# Antibody Fv variants against a tetratricopeptide repeat protein

Target, a tetratricopeptide repeat protein: MDHFADRLRAAPQSRLQRGAATEALRLARELARQAQLLEDPSGEPREMPDAGMFAAADQITVAVHDLALVLTDEGQVDEAVQLVEEAQKRAGV

Starting Fv: VH: EVQLVESGGGLIQPGGSLRLSCAASGFTFSNYAMSWVRQAPGKGLEWVSVINKGGKTAYADSVKGRFTISRDNSKNTLYLQMSSLRAEDTAVYYCARIDLLYFGYWGQGTMVTVSS VL: DIQMTQSPFTLSASVGDRVTITCRASQSIGYSLNWYQQKPGKAPKLLIYAFFLLHSGVPSRFSGSESGTDFTLTISSLQPEDFATYYCQQVHSFPWTFGQGTKVEIK

The predicted pose of the binder on its target:
């Protein structure tokens, strides 16, 4: 799961500005939202704040760790890994 | 293999009560959030309720206060207690397992008809 | 509540046609869009999750894409077994909502 975040940190800044950071932030926000909904379906998820280009990789790492703490089944972990990997392909990193 | 089998549907008069059951097998039931989804004859799908693995719940506004979702992890069974039933509650009721972002496994459905 | 508006309601097509179905969300839903196929008398079957990822066992002629709040399911070459009703679903926020469905009829 950390592979996507590590690749974003290594990517040139100009690539991050061209789209990879935007997709990474969208993914991180949605993963964090799903973790909150799975923990408390009656609550309203809090939005992650915007933190800039370098923070996108860190926000993905935090969102992945938060989701991994909630997931208790290997099949759910496999699906989360697949989502991260396919989002990485879509973003070009 | 994952299986979800709903039961308990039938014909009931308006104002009546009915409890649906969904027997789960082929996975560790206690690890998954579960949902009820319904479909009125000839109509689309409507989400009804969810229960997470810790027992916390959410409901569609159309059923809030009348329906109660619950689970018994020792029996691998999901329940929907329906009360104050109305004609518009007539539908096939599906039990579904919630994976990360989707309903990957559905039961066959059980028909509830609310009619005089 | 997030409304999911599908178009068209009914679509007639021939075997081999490229078919597109559109689903519009009333607000941003990120990755949280699924597509289901339902044949008469059967439970829905998941086709696509996270708007673009094919569920296991789904033929590659199915694909999904997005542009902002518009989501598209594409069948690249319609087969006889693709006669069905298709639903989009958002799982971004409660209540989780479905589109009204698109019935695909084989011409």

All structures and binding outcomes here were computed rather than measured.

## CDR-L2 and the Leu83–Glu86 surface

The first variant changed L:Leu53 to Ser (H: and L: mark the antibody chains, each numbered sequentially; unprefixed residues are the target's). The leucine had packed against Leu83 and Glu86. With this mutation, affinity was predicted to rise, and the variant became the parent sequence. The serine hydrogen-bonded to Glu86, while L:Tyr49 and L:Phe52 took up packing on Leu83. A polar side chain probably suited this acidic helix edge better than a purely aliphatic one.

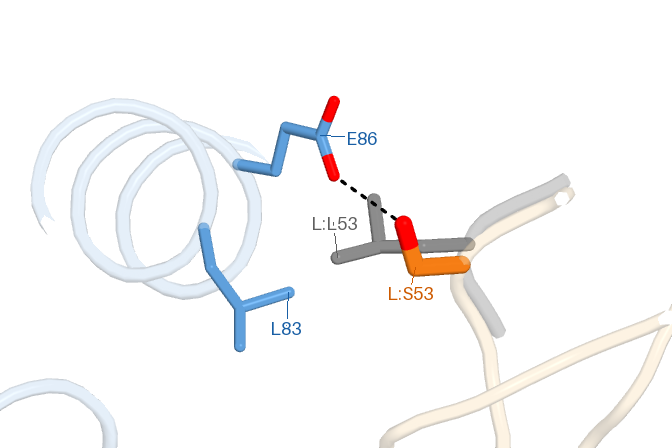
L:Leu53 to Ser beside Leu83 and Glu86, with the old side chain gray, the new one orange and target residues blue. Throughout, dashed lines are the polar contacts of just the one model drawn; a bond that most other predictions lack is treated as absent in the text.

## The Pro41 and Thr72 loops

The next variant combined H:Asn31 to Ser, H:Lys53 to Gln, L:Phe51 to Glu and L:Phe94 to Leu. The first two had hydrogen-bonded to Thr72 and the Val70 backbone, respectively; L:Phe51 had packed on Arg90, and L:Phe94 on Leu37 and Pro41. The set made predicted binding weaker. H:Ser31 kept its bond, but H:Gln53 lost the one to Val70, and L:Leu94 no longer reached Leu37. L:Glu51 formed a salt bridge with Arg26, apparently too little to offset these losses and reduced CDR-L2 packing.

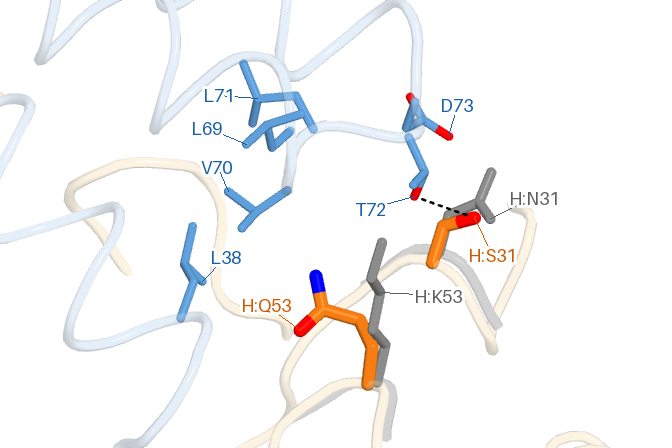
H:Lys53 to Gln and H:Asn31 to Ser, with Leu38 and the stretch from Leu69 to Asp73.

H:Lys56 to Glu came with L:Tyr49 to Thr and L:Phe94 to Asp. The lysine had rested on Pro41, the tyrosine had bonded to Glu79 and packed on it and Leu83, and the phenylalanine had covered Leu37 and Pro41. When these were applied, contact with the target was expected to weaken. H:Glu56 stayed on Pro41, but L:Thr49 and L:Asp94 hardly reached the target. Losing both rings, and adding negative charge near an acidic loop, were plausible causes.

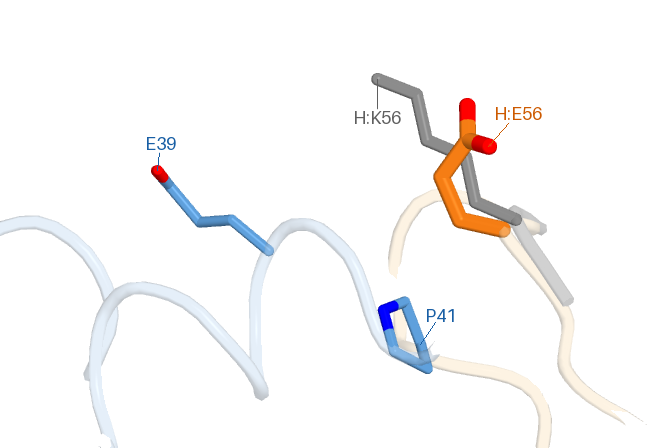
H:Lys56 to Glu near Glu39 and Pro41.

## CDR-H3 and the helical face

H:Asn31 to Tyr, H:Leu100 to Ile and L:His92 to Gln followed. H:Asn31 had bonded to Thr72, H:Leu100 had nestled among Leu31, Leu67, Glu79 and Ala80, and L:His92 had bonded to Glu30 and Arg33. With all three, predicted affinity fell. The complex could not be modelled reliably, so no contacts were available to explain the loss.

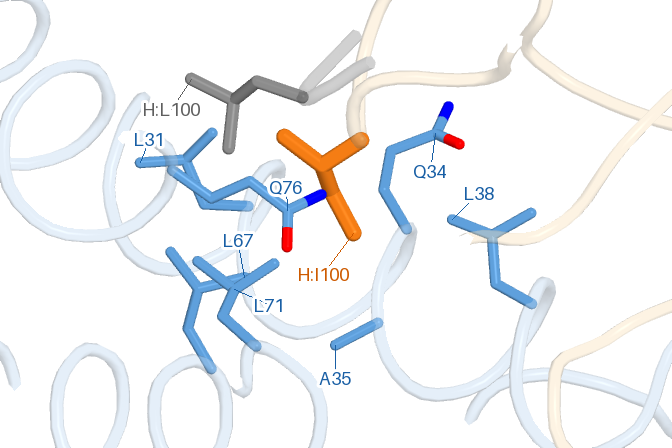
H:Leu100 to Ile, with target residues including Leu31, Leu38, Leu67 and Leu71.

Another variant carried H:Thr57 to Asn, H:Asp99 to Glu, H:Tyr102 to Phe and L:Ser53 to Tyr. The first two had only grazed the target, while H:Tyr102 had bonded to Glu79 and L:Ser53 to Glu86. These mutations left predicted binding about the same, and the parent sequence stayed. Positions 57 and 99 remained marginal, H:Phe102 lost its hold on Glu79, and L:Tyr53 packed on Leu83 and Glu86. That packing may have compensated, or neither hydrogen bond was essential.

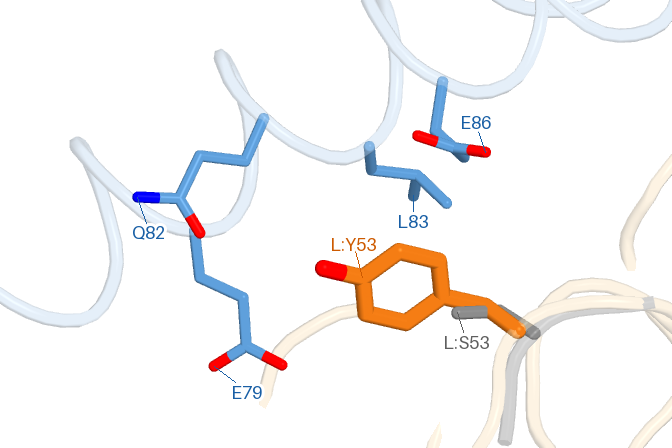
L:Ser53 to Tyr, with Glu79, Gln82, Leu83 and Glu86.

## The light chain from Arg26 to Arg90

H:Asp99 to Asn was tried with L:Ile29 to Leu, L:Phe52 to Ser and L:His92 to Tyr. The first two had been peripheral; L:Phe52 had spanned Leu83, Glu86, Ala87 and Arg90, and L:His92 had bonded to Glu30 and Arg33. Once these were made, modelled binding weakened. H:Asn99 gained a bond to Glu79, but L:Leu29 made no lasting contact and L:Ser52 gave up the ring's packing. L:Tyr92 kept its packing and backbone bond at Arg33 but lost the side-chain bonds. The light-chain losses probably outweighed the gains.

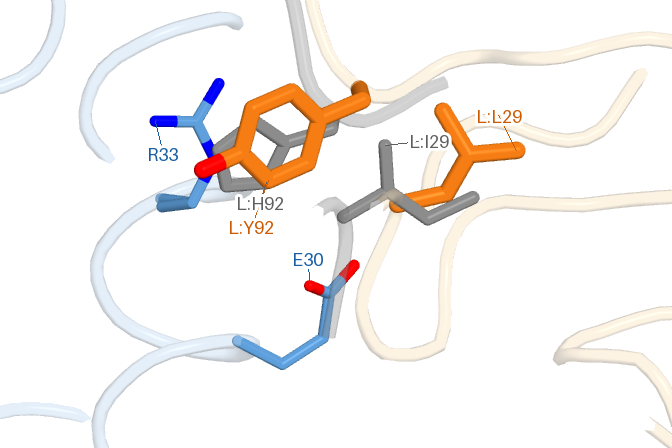
L:His92 to Tyr and L:Ile29 to Leu near Glu30 and Arg33.

L:Gly30 to Ser, L:Ser32 to Thr, L:Phe51 to Leu and L:Phe52 to Ile came together. The glycine had brushed Arg26 and Glu30, the serine had bonded to Glu30, and both phenylalanines had packed on Arg90, with L:Phe52 extending to Leu83. Affinity was predicted to fall for this combination. L:Ser30 bonded to Arg26 and L:Thr32 kept the Glu30 bond, but L:Leu51 and L:Ile52 scarcely met the target. Flat rings seemed to cover this helix surface better than branched aliphatic side chains.

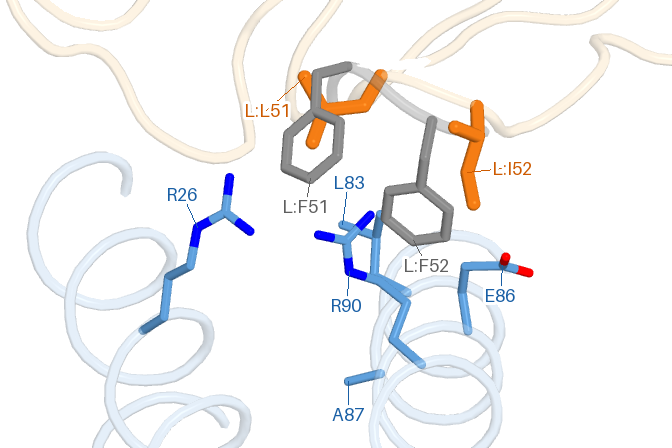
L:Phe52 to Ile and L:Phe51 to Leu, with Arg26, Leu83, Glu86, Ala87 and Arg90.

H:Tyr102 to Leu, L:Ser32 to Tyr and L:Phe52 to Leu replaced, respectively, a hydrogen-bond partner of Glu79, one of Glu30, and the ring lying between Leu83 and Arg90. They made predicted binding far weaker. No dependable bound structure emerged, leaving the cause open, although crowding by a tyrosine in place of the small L:Ser32 was one possibility.

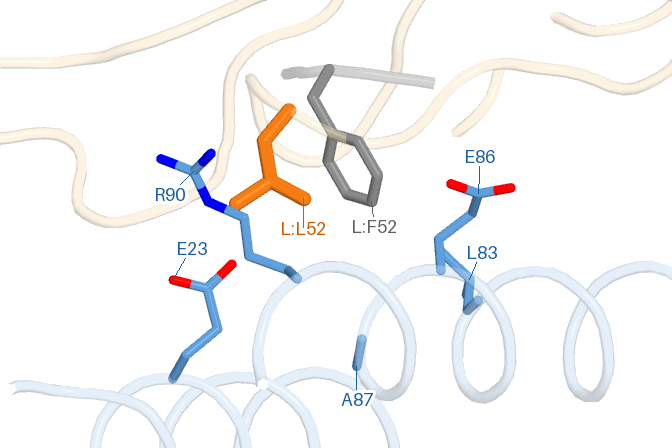
L:Phe52 to Leu, with Glu23, Leu83, Glu86, Ala87 and Arg90.

## Around Leu38, Pro41 and Glu79

The next variant joined H:Asn52 to Ser, H:Asp99 to Asn, L:Gly30 to Asn and L:Phe94 to Tyr. H:Asn52 had bonded to the backbone of Leu38 and Glu39, H:Asp99 and L:Gly30 had made only glancing contact, and L:Phe94 had packed on Leu37 and Pro41. When these were applied, contact was expected to strengthen, and all four entered the parent sequence.

L:Asn30 bonded to Arg26 and Glu30, and L:Tyr94 kept the ring's packing while bonding to the Leu37 backbone. H:Ser52 traded its predecessor's bonds for packing on Glu39, and H:Lys56 formed a salt bridge with Asp40. H:Asn99 stayed marginal but removed a negative charge near Glu79. Any of these could have contributed.

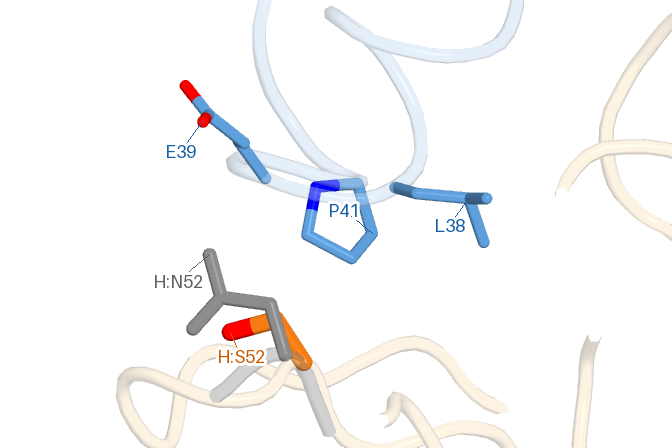
H:Asn52 to Ser beside Leu38, Glu39 and Pro41.

H:Ala58 to Ser was tested alone, at a position that now only skimmed Pro41. Predicted affinity held steady, and the mutation was not kept. The serine was equally remote, so its hydroxyl apparently found no partner.

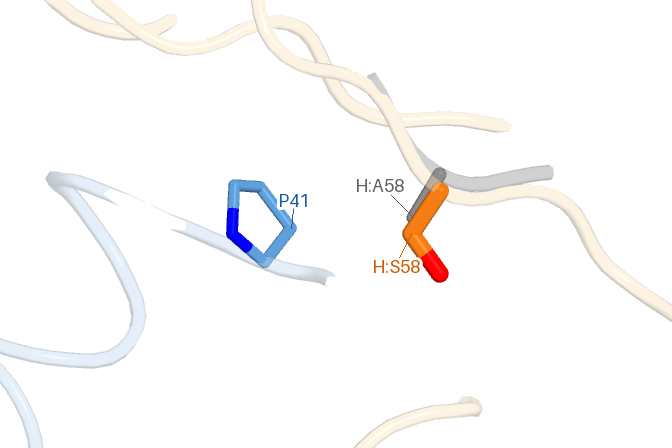
H:Ala58 to Ser near Pro41.

H:Tyr102 to Phe, also alone, removed the hydroxyl from a residue that had bonded to and packed on Glu79. It made predicted binding essentially no different and was set aside. The phenylalanine drew little contact from Glu79, and L:Tyr49 lost its bond there too. These bonds probably added little over the glutamate's interactions with water.

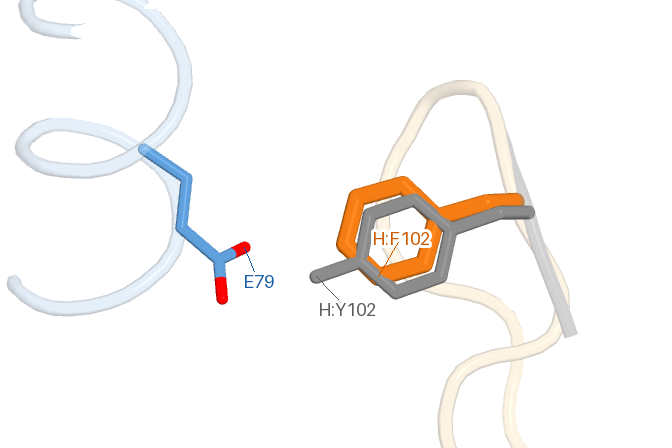
H:Tyr102 to Phe beside Glu79.

H:Ala33 to Asn was combined with H:Ala58 to Ser and H:Tyr102 to His. The alanines had lain just within reach of Leu38 and Pro41, respectively, and the tyrosine had bonded to Glu79. With these in place, modelled binding strengthened greatly, and the variant became the parent sequence. H:Asn33 bonded to the Leu38 backbone, H:His102 kept a bond to Glu79, and CDR-H1 gained packing on Thr72, Asp73 and Gln76. H:Ser58 remained peripheral and had been neutral alone, so the gain probably came from H:Asn33, H:His102 or both.

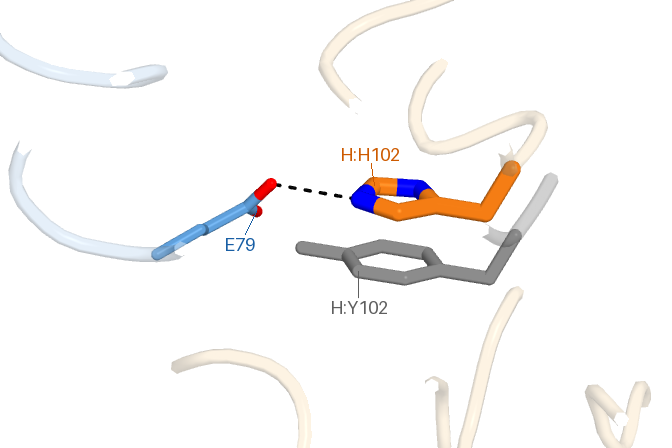
H:Tyr102 to His beside Glu79.

## The Gln34–Leu38 patch and its surroundings

H:Leu101 to Lys came with L:Leu54 to Ile and L:Tyr94 to Phe. H:Leu101 had packed on Gln34, Leu37 and Leu38, L:Leu54 had bonded through its backbone to Gln82, and L:Tyr94 had covered Leu37 and Pro41. Affinity was predicted to fall sharply. Both light-chain replacements preserved their contacts, which cast suspicion on the lysine. It formed a salt bridge with Glu30, but lost Leu38 and brought a positive charge close to Arg33, probably a poor exchange in this largely nonpolar patch.

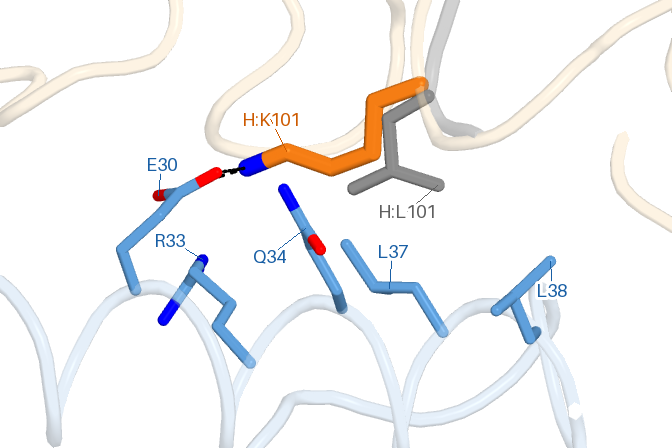
H:Leu101 to Lys among Glu30, Arg33, Gln34, Leu37 and Leu38.

H:Asn33 to Val, H:Val50 to Ile and H:His102 to Asn altered a bond to the Leu38 backbone, packing on Pro41 and a bond to Glu79, respectively. Together they made predicted binding weaker. H:Val33 could only pack on Leu38, H:Ile50 stayed on Pro41, and H:Asn102 bonded to Glu79 through its backbone instead. This again suggested a role for H:Asn33 or H:His102, without separating them.

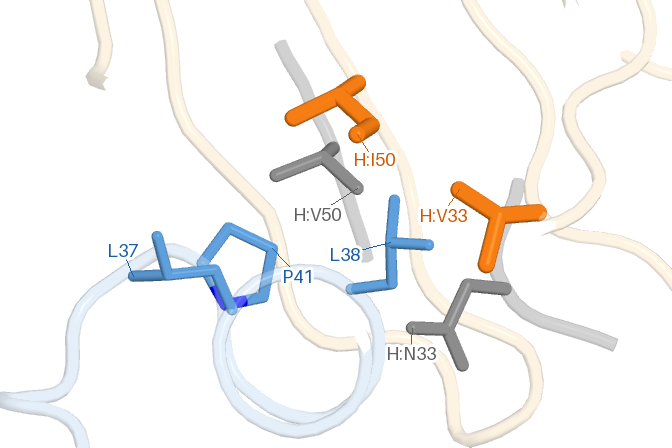
H:Asn33 to Val and H:Val50 to Ile, with Leu37, Leu38 and Pro41.

L:Tyr49 to Phe changed a framework residue that had packed on Glu79 and bonded to its backbone and to Gln82. When it was applied alone, contact was expected to persist about unchanged, and the parent sequence stayed. The bonds disappeared while the packing remained, suggesting that the hydroxyl was dispensable.

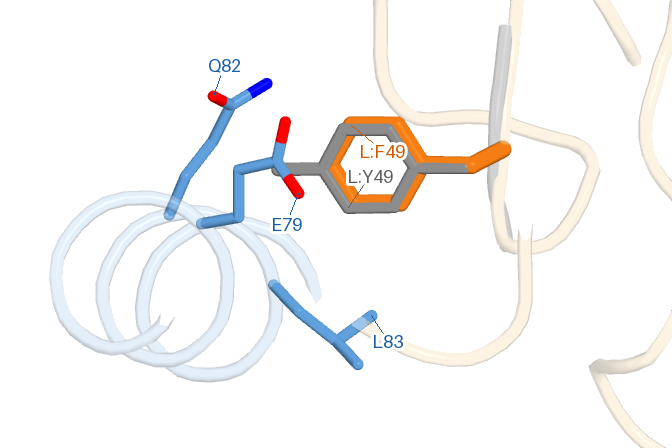
L:Tyr49 to Phe, with Glu79, Gln82 and Leu83.

H:Ser52 to Trp was combined with H:Asn99 to Thr and L:Ser53 to Gly. H:Ser52 had rested on Pro41, H:Asn99 had by now bonded to Gln76 and Glu79, and L:Ser53 had bonded to Glu86. With this set, predicted affinity dropped steeply. The tryptophan packed on Leu37, Leu38 and Pro41, but H:Asn33 lost its Leu38 bond and H:Val50 its Pro41 contact, perhaps through crowding. H:Thr99 and L:Gly53 also gave up their predecessors' bonds, so the cost may have been shared.

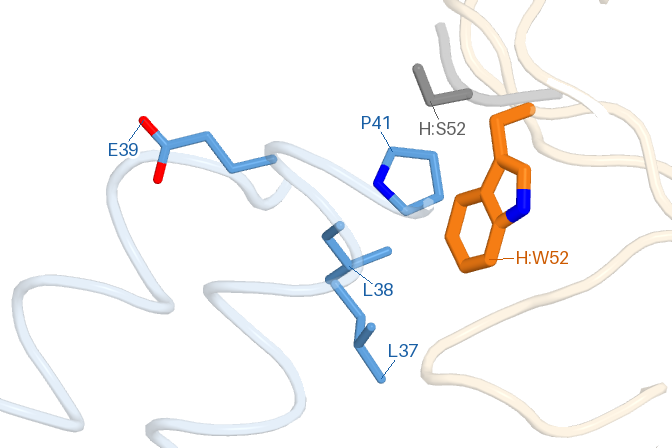
H:Ser52 to Trp against Leu37, Leu38, Glu39 and Pro41.

## The interface as a whole

The best design carried H:Ala33 to Asn, H:Asn52 to Ser, H:Ala58 to Ser, H:Asp99 to Asn, H:Tyr102 to His, L:Gly30 to Asn, L:Leu53 to Ser and L:Phe94 to Tyr. It was predicted to bind far better than the starting Fv, with a confidently modelled interface.

Final sequence: VH: EVQLVESGGGLIQPGGSLRLSCAASGFTFSNYNMSWVRQAPGKGLEWVSVISKGGKTSYADSVKGRFTISRDNSKNTLYLQMSSLRAEDTAVYYCARINLLHFGYWGQGTMVTVSS VL: DIQMTQSPFTLSASVGDRVTITCRASQSINYSLNWYQQKPGKAPKLLIYAFFSLHSGVPSRFSGSESGTDFTLTISSLQPEDFATYYCQQVHSYPWTFGQGTKVEIK

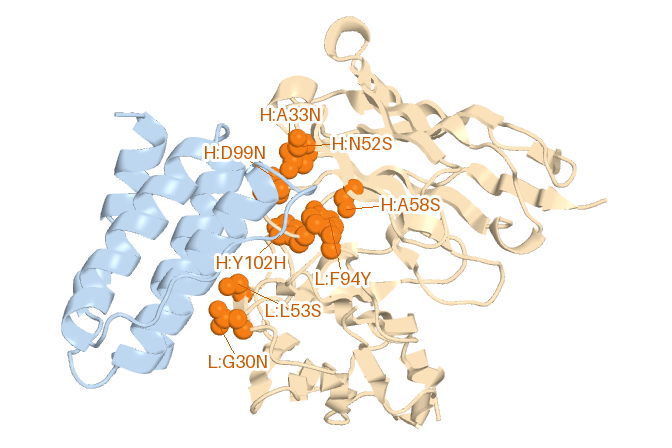
The final complex, with the target pale blue, the binder pale orange and side chains that differ from the start as orange spheres.

The predictions favored leucines at H:100 and H:101, against Leu71 and Ala80 and the Gln34–Leu38 patch. They favored aromatic rings at L:51 and L:52 along the helix bearing Arg90, at L:49 on Glu79, and at L:94 over Leu37 and Pro41. The unmutated H:Tyr32 and L:Tyr31 added further packing.

Around this core, the favored residues were compact and polar: H:Asn33 at the Leu38 backbone, H:Asn99 and H:His102 at Glu79, L:Asn30 at Arg26, L:Ser32 and L:His92 near Glu30 and Arg33, and L:Ser53 at Glu86. Lysines at H:53 and H:56 met the Val70 backbone and Asp40. The hydroxyls of L:Tyr49 and H:Tyr102 mattered little, as did alanine versus serine at H:58.

The predictions disfavored variants that removed the light-chain rings, put charge at H:101, added acids near Asp40 and Pro41, or placed bulky rings at H:52 or L:32. Those mutations were all tested in combination, so each warning remains an inference.